A binder for this site on the thioredoxin-dependent peroxiredoxin from Actinomycetes faced a mixed chemical problem. Much of the surface consisted of prolines, alanines and glycines, which offered little beyond small nonpolar patches and backbone. Among them lay tyrosines and charged side chains, whose polar groups are costly to bury without a partner.

Target sequence: MNQEVVRVATGDAAPDFSLANQNGEIRSLSSFSGQGLVAFFYPAAGSPGCSKEAVDFQDSLGKFEALGFTIVGISPDSVAKLKSFEESHDLAFDLLSDPDMVVHHLYGAFGEKSIYGRVYRGPLRSTIILDKAGKVLQSLYNVKATGHANMLLKRLGGAQ

The starting design was a minibinder of 63 residues: QKLYKMTPEELEQYRAGKLEAAKYFPEAAELYRKAERGEITQNEFIRFMTLLLEAEEDAKEQQ

This is the structural model for those sequences.
């Protein structure tokens, strides 16, 4: 079946996808063609950490757009939960539902986690940055929610 | 879809964690009940463990 989860690296063509957003609208990689994309994977909408990360991205959305990037969030949550998440935080970007984590696997945002001494495999907080042609500019795995959006903004702005 | 079987020891171990997770994610309680009935799928198990961990990580922002 799925042999392994393979992380993406700078220069790779990003895997395609087809996922519903919080409004039930289907988005694919081509839905974002012609602009850069910051795709952030987060484990569960509604936790304080995931909420902080999404709000930080929203607060900087205009700055990312000025640099030529739009933002999309991807999580295993249902469309209905993502709609509530959007409304709770007044978010203005697509939140994509990947309940079977197929797209998590394609992008490498899936791997070992541990709680209570139990090792399992699950979604990883990750960010994949694409250029306007859909090629990977940068991939970050196992990121922390706090400060993440600002760090990315500095990196993208500093590449003058 | 293949059902995942939790042992009685695992269910007891996760009981307190699911109470905490249910404060943020009511879904965690339903997933726990499915596990008690032996009806949880592998993806539902992963979801359950993910919700437990997210609830724990609010107190554990560490490296």
């Amino acid at each position: 079946m799925n042999q392994e989860v393979v992380r993406v690296a700078t220069g790779d063509a990003a895997p395609d996808f087809s996922l519903a957003n919080q409004n039930g609208e289907i988005r694919s990689l081509s839905s974002f063609s012609g602009q850069g994309l910051v795709a952030f994977f987060y484990p569960a909408a509604g936790s304080p950490g995931c909420s902080k990360e999404a709000v930080d991205f929203q607060d900087s959305l205009g700055k990312f757009e000025a640099l030529g990037f739009t933002i999309v969030g991807i999580s295993p949550d249902s469309v209905a939960k993502l709609k509530s998440f959007e409304e709770s935080h007044d978010l203005a970007f697509d939140l994509l539902s990947d309940p079977d984590m197929v797209v998590h696997h394609l992008y490498g945002a899936f791997g070992e986690k541990s709680i209570y001494g139990r090792v399992y495999r699950g979604p990883l907080r990750s960010t994949i940055i694409l250029d306007k042609a859909g090629k990977v500019l940068q991939s970050l795995y196992n990121v922390k929610a706090t400060g993440h959006a600002n760090m990315l903004l500095k990196r993208l702005g500093g590449a003058q | 879809q293949k059902l995942y079987k939790m042992t009685p020891e695992e269910l007891e171990q996760y009981r307190a964690g699911k109470l905490e997770a249910a404060k943020y994610f009511p879904e965690a309680a339903e997933l726990y009940r499915k596990a008690e009935r032996g009806e949880i799928t592998q993806n539902e198990f992963i979801r359950f463990m993910t919700l437990l961990l997210e609830a724990e990580e609010d107190a554990k922002e560490q490296q």

None of these binders was made or assayed, so every structure and outcome is a computed prediction. At each step a script mutated the best design so far, the incumbent, and the variant was compared with it. Mutated residues always belonged to the binder.

## Step 1: Leu52 and Leu53

The first variant had lysine in place of Leu52 and tyrosine in place of Leu53, both in helix 3. Leu52 had rested against target Tyr116, and Leu53 against target Lys113 and Ile115. It was predicted to bind worse and was dropped. Tyr53 met target Ile115 and Tyr120, but the new lysine found no steady partner, and several polar links to target Tyr116 and Arg118 disappeared. Lost nonpolar cover on Tyr116 may have contributed.

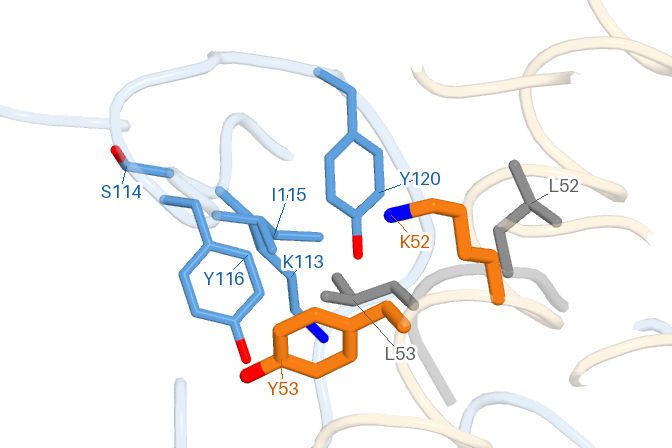
Lysine in place of Leu52 and tyrosine in place of Leu53 near target Ile115, Tyr116 and Tyr120, with old side chains gray, new ones orange and target residues blue. Throughout, dashed lines are the polar contacts of just the one model drawn; the text goes by what most predictions agree on, which may be fewer bonds.

## Step 2: Glu27

Aspartate in place of Glu27 shortened a helix 2 side chain that only grazed target Lys81. Predicted binding was essentially unchanged, and the starting design stayed. Asp27 made no lasting contact, suggesting that this marginal encounter mattered little.

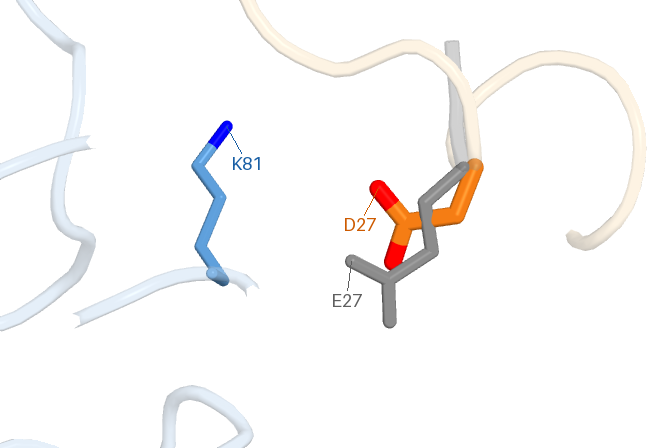
Aspartate in place of Glu27, with target Lys81.

## Step 3: Gln62

Next came phenylalanine in place of Gln62, which sat near the end of helix 3 without a regular partner. The mutation was computed to be favorable and was carried forward. The ring lay against target Pro48 and Gly49, while a hydrogen bond to target Ser47 passed from binder Glu54 to Asp58. Proline and glycine offer an exposed surface suited to a flat ring, which probably explained the gain.

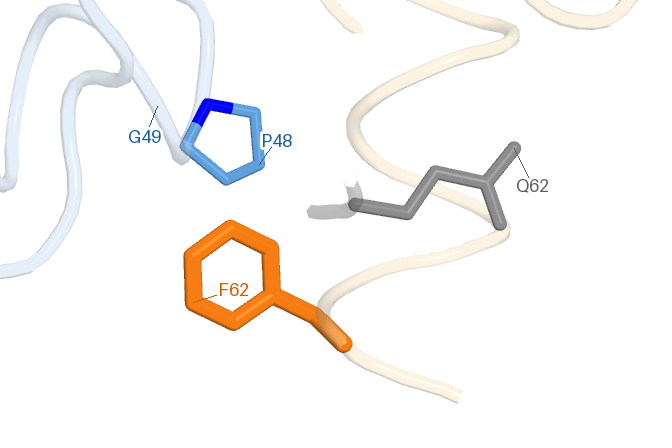
Phenylalanine in place of Gln62 by target Pro48 and Gly49, with the old binder overlaid on the new pose.

## Step 4: Asp58

This step tried leucine in place of Asp58, a helix 3 residue that touched target Pro48 and hydrogen-bonded to Ser47 and the Gly49 backbone. The variant was predicted to bind far worse and was rejected. Leu58 held no stable contact. Backbone amides near the start of a helix often welcome a carboxylate, and a hydrocarbon presumably could not fill that role.

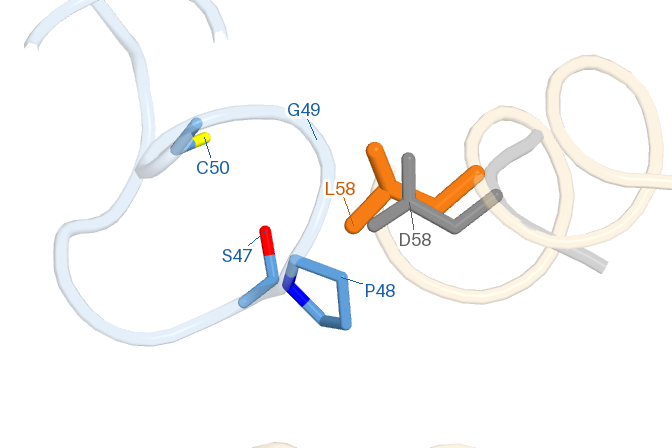
Leucine in place of Asp58, with target Ser47, Pro48 and Gly49.

## Step 5: Phe25 and Glu54

Serine went in place of both Phe25 and Glu54. From a loop, Phe25 had covered target Ala44 and Ser47; from helix 3, Glu54 had touched target Pro43 and formed a salt bridge with Arg125. The pair was computed to be unfavorable and was discarded. Ser25 lost contact and Ser54 only skimmed the surface. Both were probably too short, though their costs could not be separated.

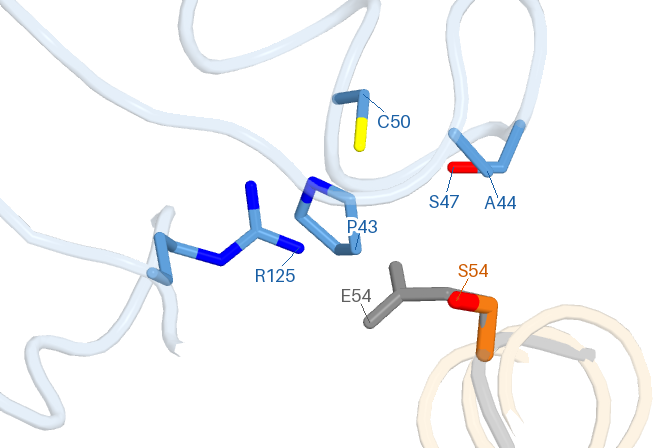
Serine in place of Glu54, with target Pro43, Ala44, Ser47 and Arg125.

## Step 6: Leu19, Asn43 and Leu53

This variant combined arginine in place of Leu19 in helix 1 with glutamine in place of Asn43 and phenylalanine in place of Leu53 in helix 3. Only Leu53 had engaged the target, at Lys113 and Ile115. The design was predicted to bind better and became the incumbent.

Gln43 hydrogen-bonded to the backbone of target Pro99, and Phe53 extended its packing to target Ser114. Arg19 stayed unengaged, and binder Asp58 lost its bond to target Ser47. Greater reach at positions 43 and 53 plausibly helped, but no single mutation could be credited.

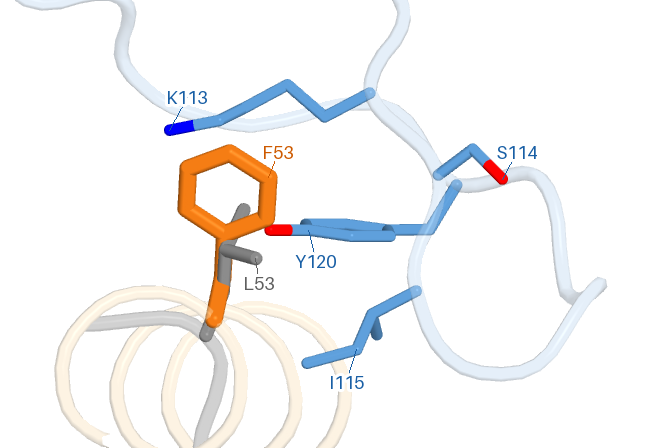
Phenylalanine in place of Leu53, with target Lys113, Ser114 and Ile115.

## Step 7: Arg47, Asp58 and Phe62

Helix 3 received methionine in place of Arg47, proline in place of Asp58 and leucine in place of Phe62. Arg47 had paired with target Asp77; the others had held target Pro48 and Gly49, with Phe62 also reaching Lys52. The set was computed to be strongly unfavorable and was dropped. The binder shifted, Met47 settled on target Ala44, Gly46 and Ser47, and positions 58 and 62 disengaged. Proline may have distorted the helix, compounding the lost salt bridge and ring.

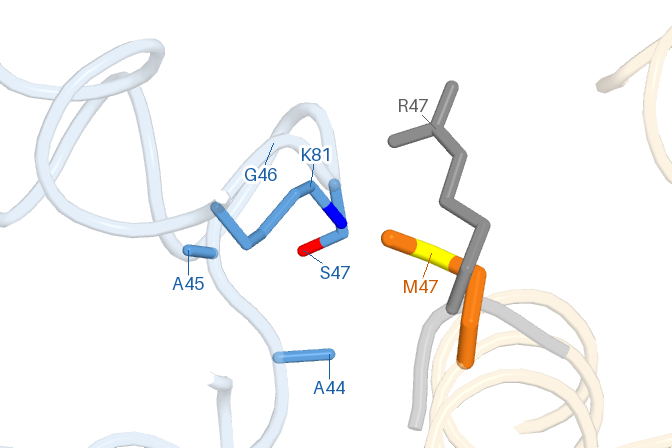
Methionine in place of Arg47 near target Ala44, Gly46 and Ser47, with the old binder overlaid on the new pose.

## Step 8: Arg33

Glutamate in place of Arg33 reversed a helix 2 charge that had no target partner. The mutation was computed to be neutral and was not kept. Glu33 was likewise unengaged, apparently too distant for its charge to matter.

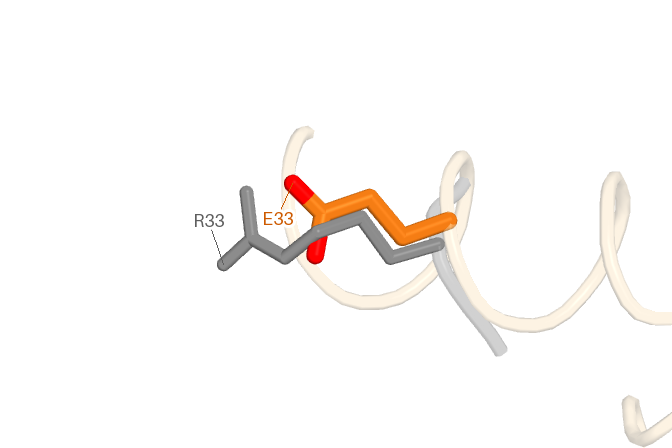
Glutamate in place of Arg33, with no target residue near enough to draw.

## Step 9: Phe45, Phe53 and Glu56

The mutations, all in helix 3, were valine in place of Phe45, glutamate in place of Phe53 and arginine in place of Glu56. Phe45 had brushed target Tyr120, Phe53 had spanned target Lys113 through Ile115, and Glu56 had leaned on Ile115. The variant was predicted to bind worse, so the incumbent stood.

Glu53 gained a salt bridge to target Lys113 and a hydrogen bond to Tyr120, Arg56 touched target Ile115 and Tyr116, and Val45 lacked a partner. The new polar bonds may not have repaid the cost of removing rings and stripping water from a charge.

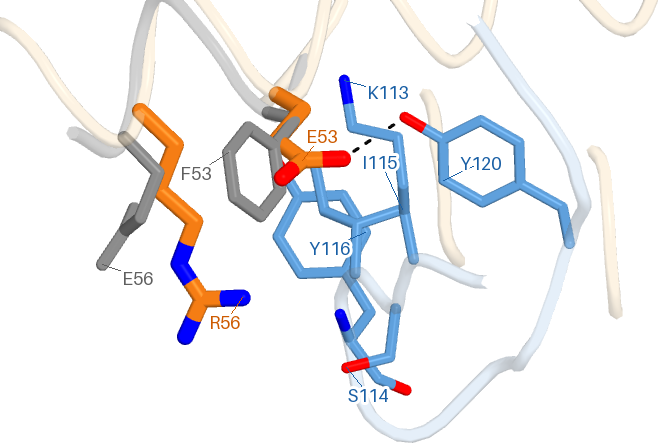
Glutamate in place of Phe53 and arginine in place of Glu56, with target Lys113, Ile115, Tyr116 and Tyr120.

## Step 10: Lys18 and Glu56

Arginine in place of Glu56 returned, now with methionine in place of Lys18 in helix 1. Glu56 had contacted target Ile115, while Lys18 had no steady partner. The pair was computed to be favorable and joined the incumbent. Arg56 again covered target Ile115 and Tyr116, binder Phe45 settled against target Tyr120, and Met18 remained unengaged. Arginine's long, flat-tipped side chain plausibly suited this patch, although an indirect effect of Met18 could not be excluded.

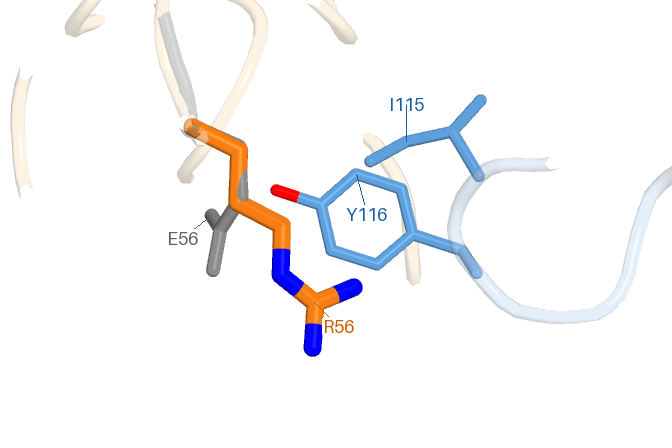
Arginine in place of Glu56, with target Ile115 and Tyr116.

## Step 11: Gln13, Gln43 and Asp58

This step put glutamate in place of Gln13, alanine in place of Gln43 and glutamate in place of Asp58. Gln13, in helix 1, had grazed target Tyr116; the others had bonded to the target backbone at Pro99 and Gly49, respectively. The design was predicted to bind far worse and was rejected. Glu13 formed a salt bridge with target Arg118, but both backbone bonds vanished, although Glu58 still touched Gly49. Keeping the charge at position 58 apparently did not preserve the geometry.

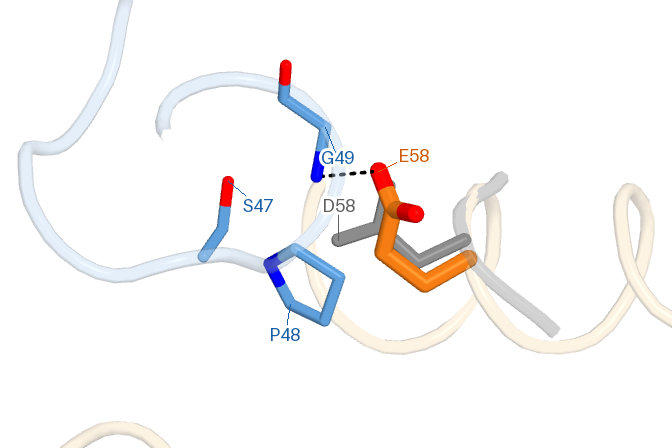
Glutamate in place of Asp58, with target Ser47, Pro48 and Gly49.

## Step 12: Gln13 and Gly17

Helix 1 took lysine in place of Gln13 and alanine in place of Gly17, both previously in faint contact with target Tyr116. The pair was computed to be strongly unfavorable and was discarded. Both new residues pressed against Tyr116, and Lys13 bonded to its backbone, but binder Leu52 lost that tyrosine and Phe45 lost target Tyr120. Crowding may have displaced helix 3, though the contacts did not clearly explain so large a loss.

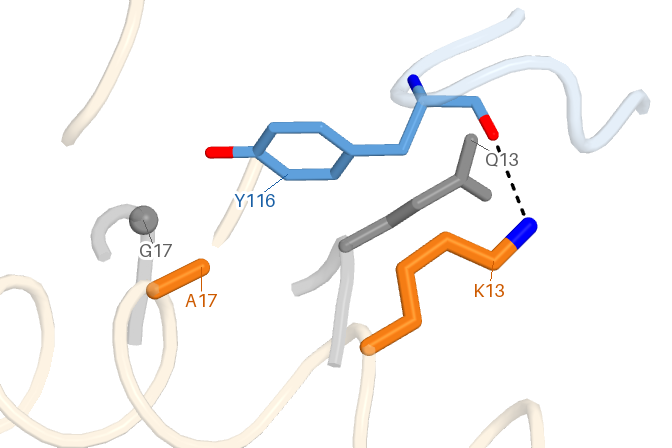
Lysine in place of Gln13 and alanine in place of Gly17, with target Tyr116.

## Step 13: Arg15

Lysine in place of Arg15 altered a helix 1 position outside the interface. The variant was predicted to bind about as well, and the incumbent remained. Lys15 kept the charge and likewise made no steady contact.

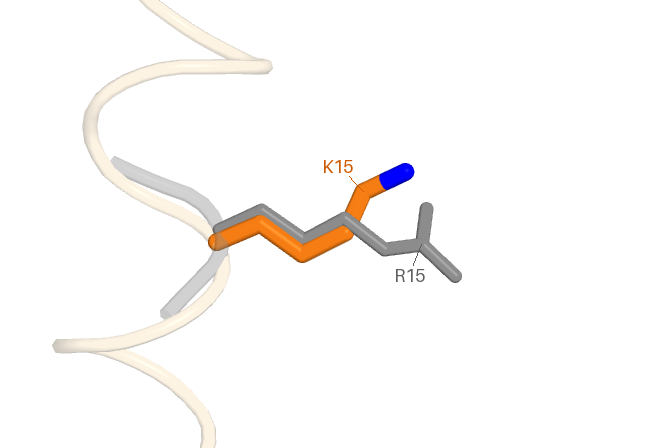
Lysine in place of Arg15, with no target residue close enough to show.

## Step 14: Tyr14

Tryptophan in place of Tyr14 enlarged a helix 1 ring that lay on target Tyr116. The mutation was computed to make little difference and was not adopted. Trp14 additionally reached target Arg118, but binder Gln43 and Phe45 lost their holds on target Pro99 and Tyr120. The gain and losses may have cancelled.

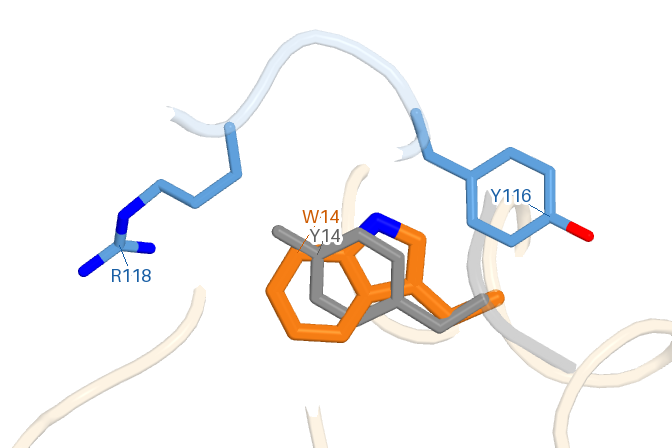
Tryptophan in place of Tyr14, with target Tyr116 and Arg118.

## Step 15: Gln13, Phe45 and Phe62

The variant carried isoleucine in place of Gln13, glutamate in place of Phe45 and leucine in place of Phe62. Gln13 had skimmed target Tyr116, Phe45 had met target Arg118 and Tyr120, and Phe62 had covered target Pro48, Gly49 and Lys52. It was predicted to bind worse and was dropped. Ile13 rested on Tyr116, but Glu45 disengaged and Leu62 kept only Pro48. Lost aromatic packing was a likely cause.

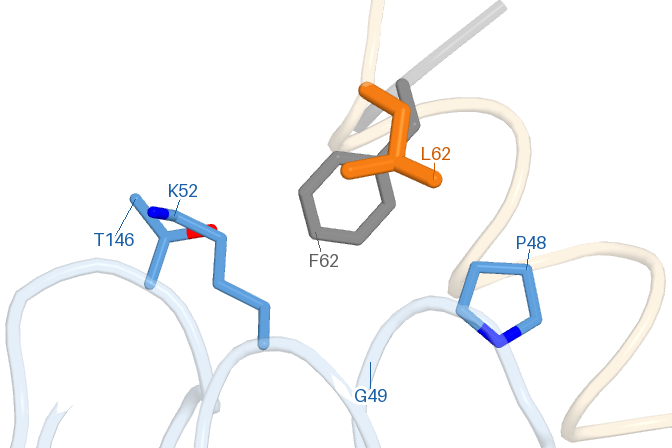
Leucine in place of Phe62, with target Pro48, Gly49 and Lys52.

## Step 16: Arg47, Met49 and Arg56

Helix 3 was given histidine in place of Arg47, isoleucine in place of Met49 and leucine in place of Arg56. Their target partners had been, in order, Asp77; Arg118 and Tyr120; and Ile115 and Tyr116. The combination was computed to be unfavorable and was set aside. His47 lost the salt bridge, Ile49 traded target Arg118 for Ile115, and Leu56 kept the same neighbors. The broken bridge may have mattered, but it was not tested alone.

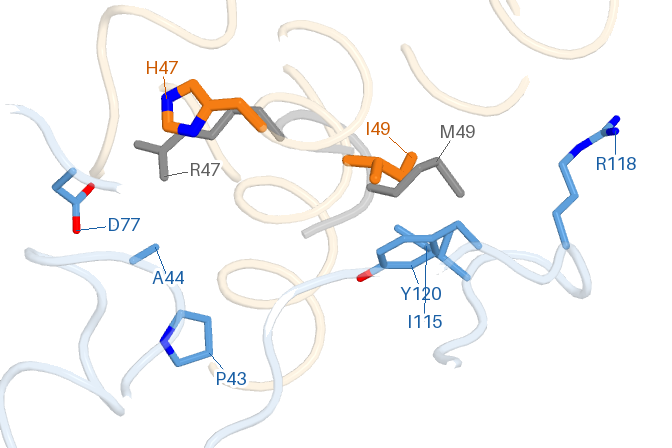
Histidine in place of Arg47 and isoleucine in place of Met49, with target Asp77, Ile115, Arg118 and Tyr120.

## Step 17: Leu51, Leu52 and Glu54

The middle of helix 3 received glutamate in place of Leu51, arginine in place of Leu52 and aspartate in place of Glu54. Leu51 had brushed target Ala44, Leu52 had covered target Tyr116, and Glu54 had engaged target Pro43 and Arg125. The variant was predicted to bind far worse and was rejected. It could not be placed reliably on the target, so no new contacts could be read. Charging nonpolar positions while shortening the acid may have disrupted the interface or the fold.

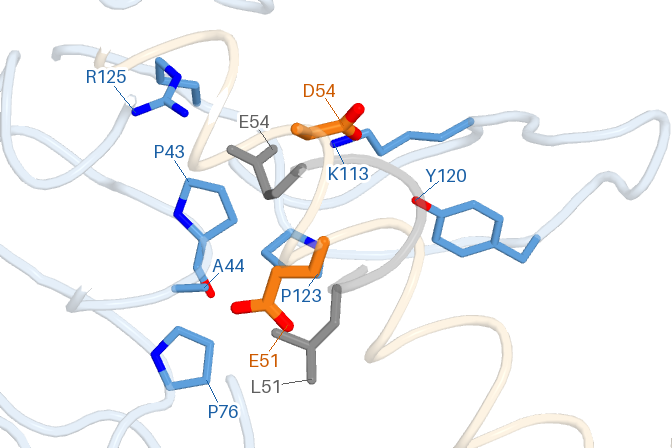
Glutamate in place of Leu51 and aspartate in place of Glu54, overlaid on the earlier pose near target Pro43, Ala44 and Arg125.

## Step 18: Phe53 and Phe62

This step used valine in place of Phe53, which lay on target Lys113 and Ile115, and leucine in place of Phe62, which lay on target Pro48, Gly49 and Lys52. The pair was computed to be unfavorable, leaving the incumbent unchanged. Val53 contacted target Ile115 and Tyr120, while Leu62 had no lasting partner. The smaller side chains probably covered these surfaces less well.

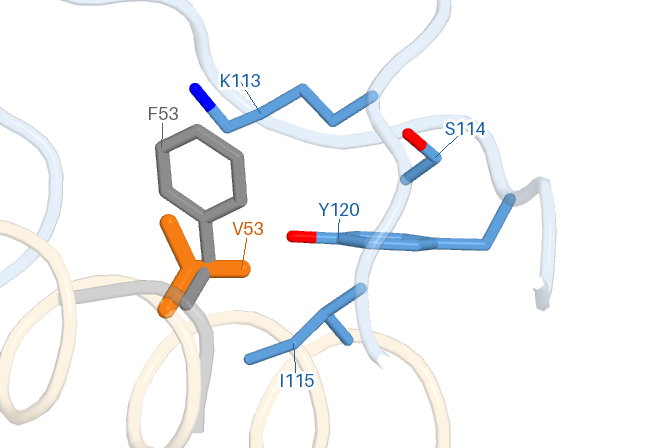
Valine in place of Phe53, with target Lys113, Ile115 and Tyr120.

## Step 19: Asp58

Proline in place of Asp58 was now tried alone, where the aspartate had touched target Pro48 and bonded to the Gly49 backbone. The variant was predicted to bind worse and was not kept. Pro58 retained the packing but lost the hydrogen bond. Leucine and glutamate had also lost it, which suggested a shared cause, perhaps joined here by helix strain.

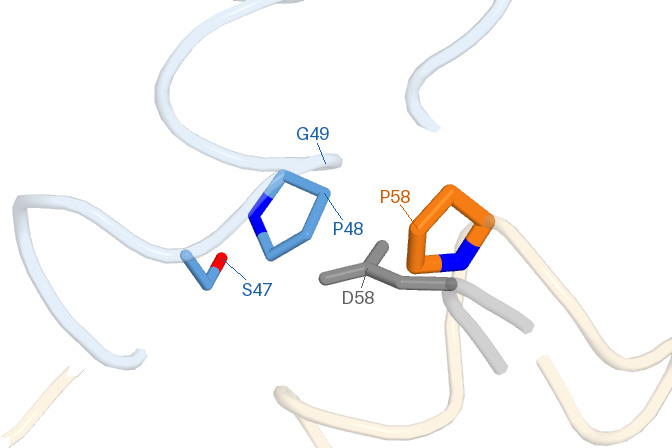
Proline in place of Asp58, with target Ser47, Pro48 and Gly49.

## The resulting design

The best design was the incumbent from step 10: QKLYKMTPEELEQYRAGMREAAKYFPEAAELYRKAERGEITQQEFIRFMTLLFEAREDAKEFQ

It carried Met18, Arg19, Gln43, Phe53, Arg56 and Phe62, and was predicted to bind far better than the start, with a confidently modelled interface.

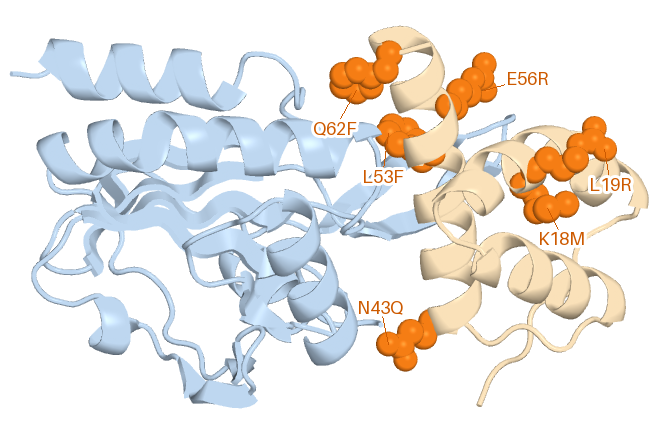
The final complex, with the target pale blue, the binder pale orange and side chains that differ from the start as orange spheres.

## What this target wanted

The predictions favored an interface carried mainly by helix 3. Single mutations gave the firmest evidence: an aromatic ring at binder position 62 over target Pro48 and Gly49, and a short carboxylate at 58 to meet the Gly49 backbone.

Combined mutations more tentatively favored phenylalanine at 53 against target Lys113 and Ile115, at 45 against Arg118 and Tyr120, and at 25 over Ala44 through Ser47. They also supported leucine at 52 and arginine at 56 beside target Tyr116, along with polar side chains long enough to reach their partners: Gln43 to target Pro99, Arg47 to target Asp77, and Glu54 to target Arg125.

The predictions argued against replacing Asp58, shrinking the interface rings, adding charge at 45 or 51 through 53, or enlarging 13 and 17 together. Lone mutations away from the interface changed little, and a new salt bridge was no assurance of better predicted binding when existing packing or backbone hydrogen bonds were lost.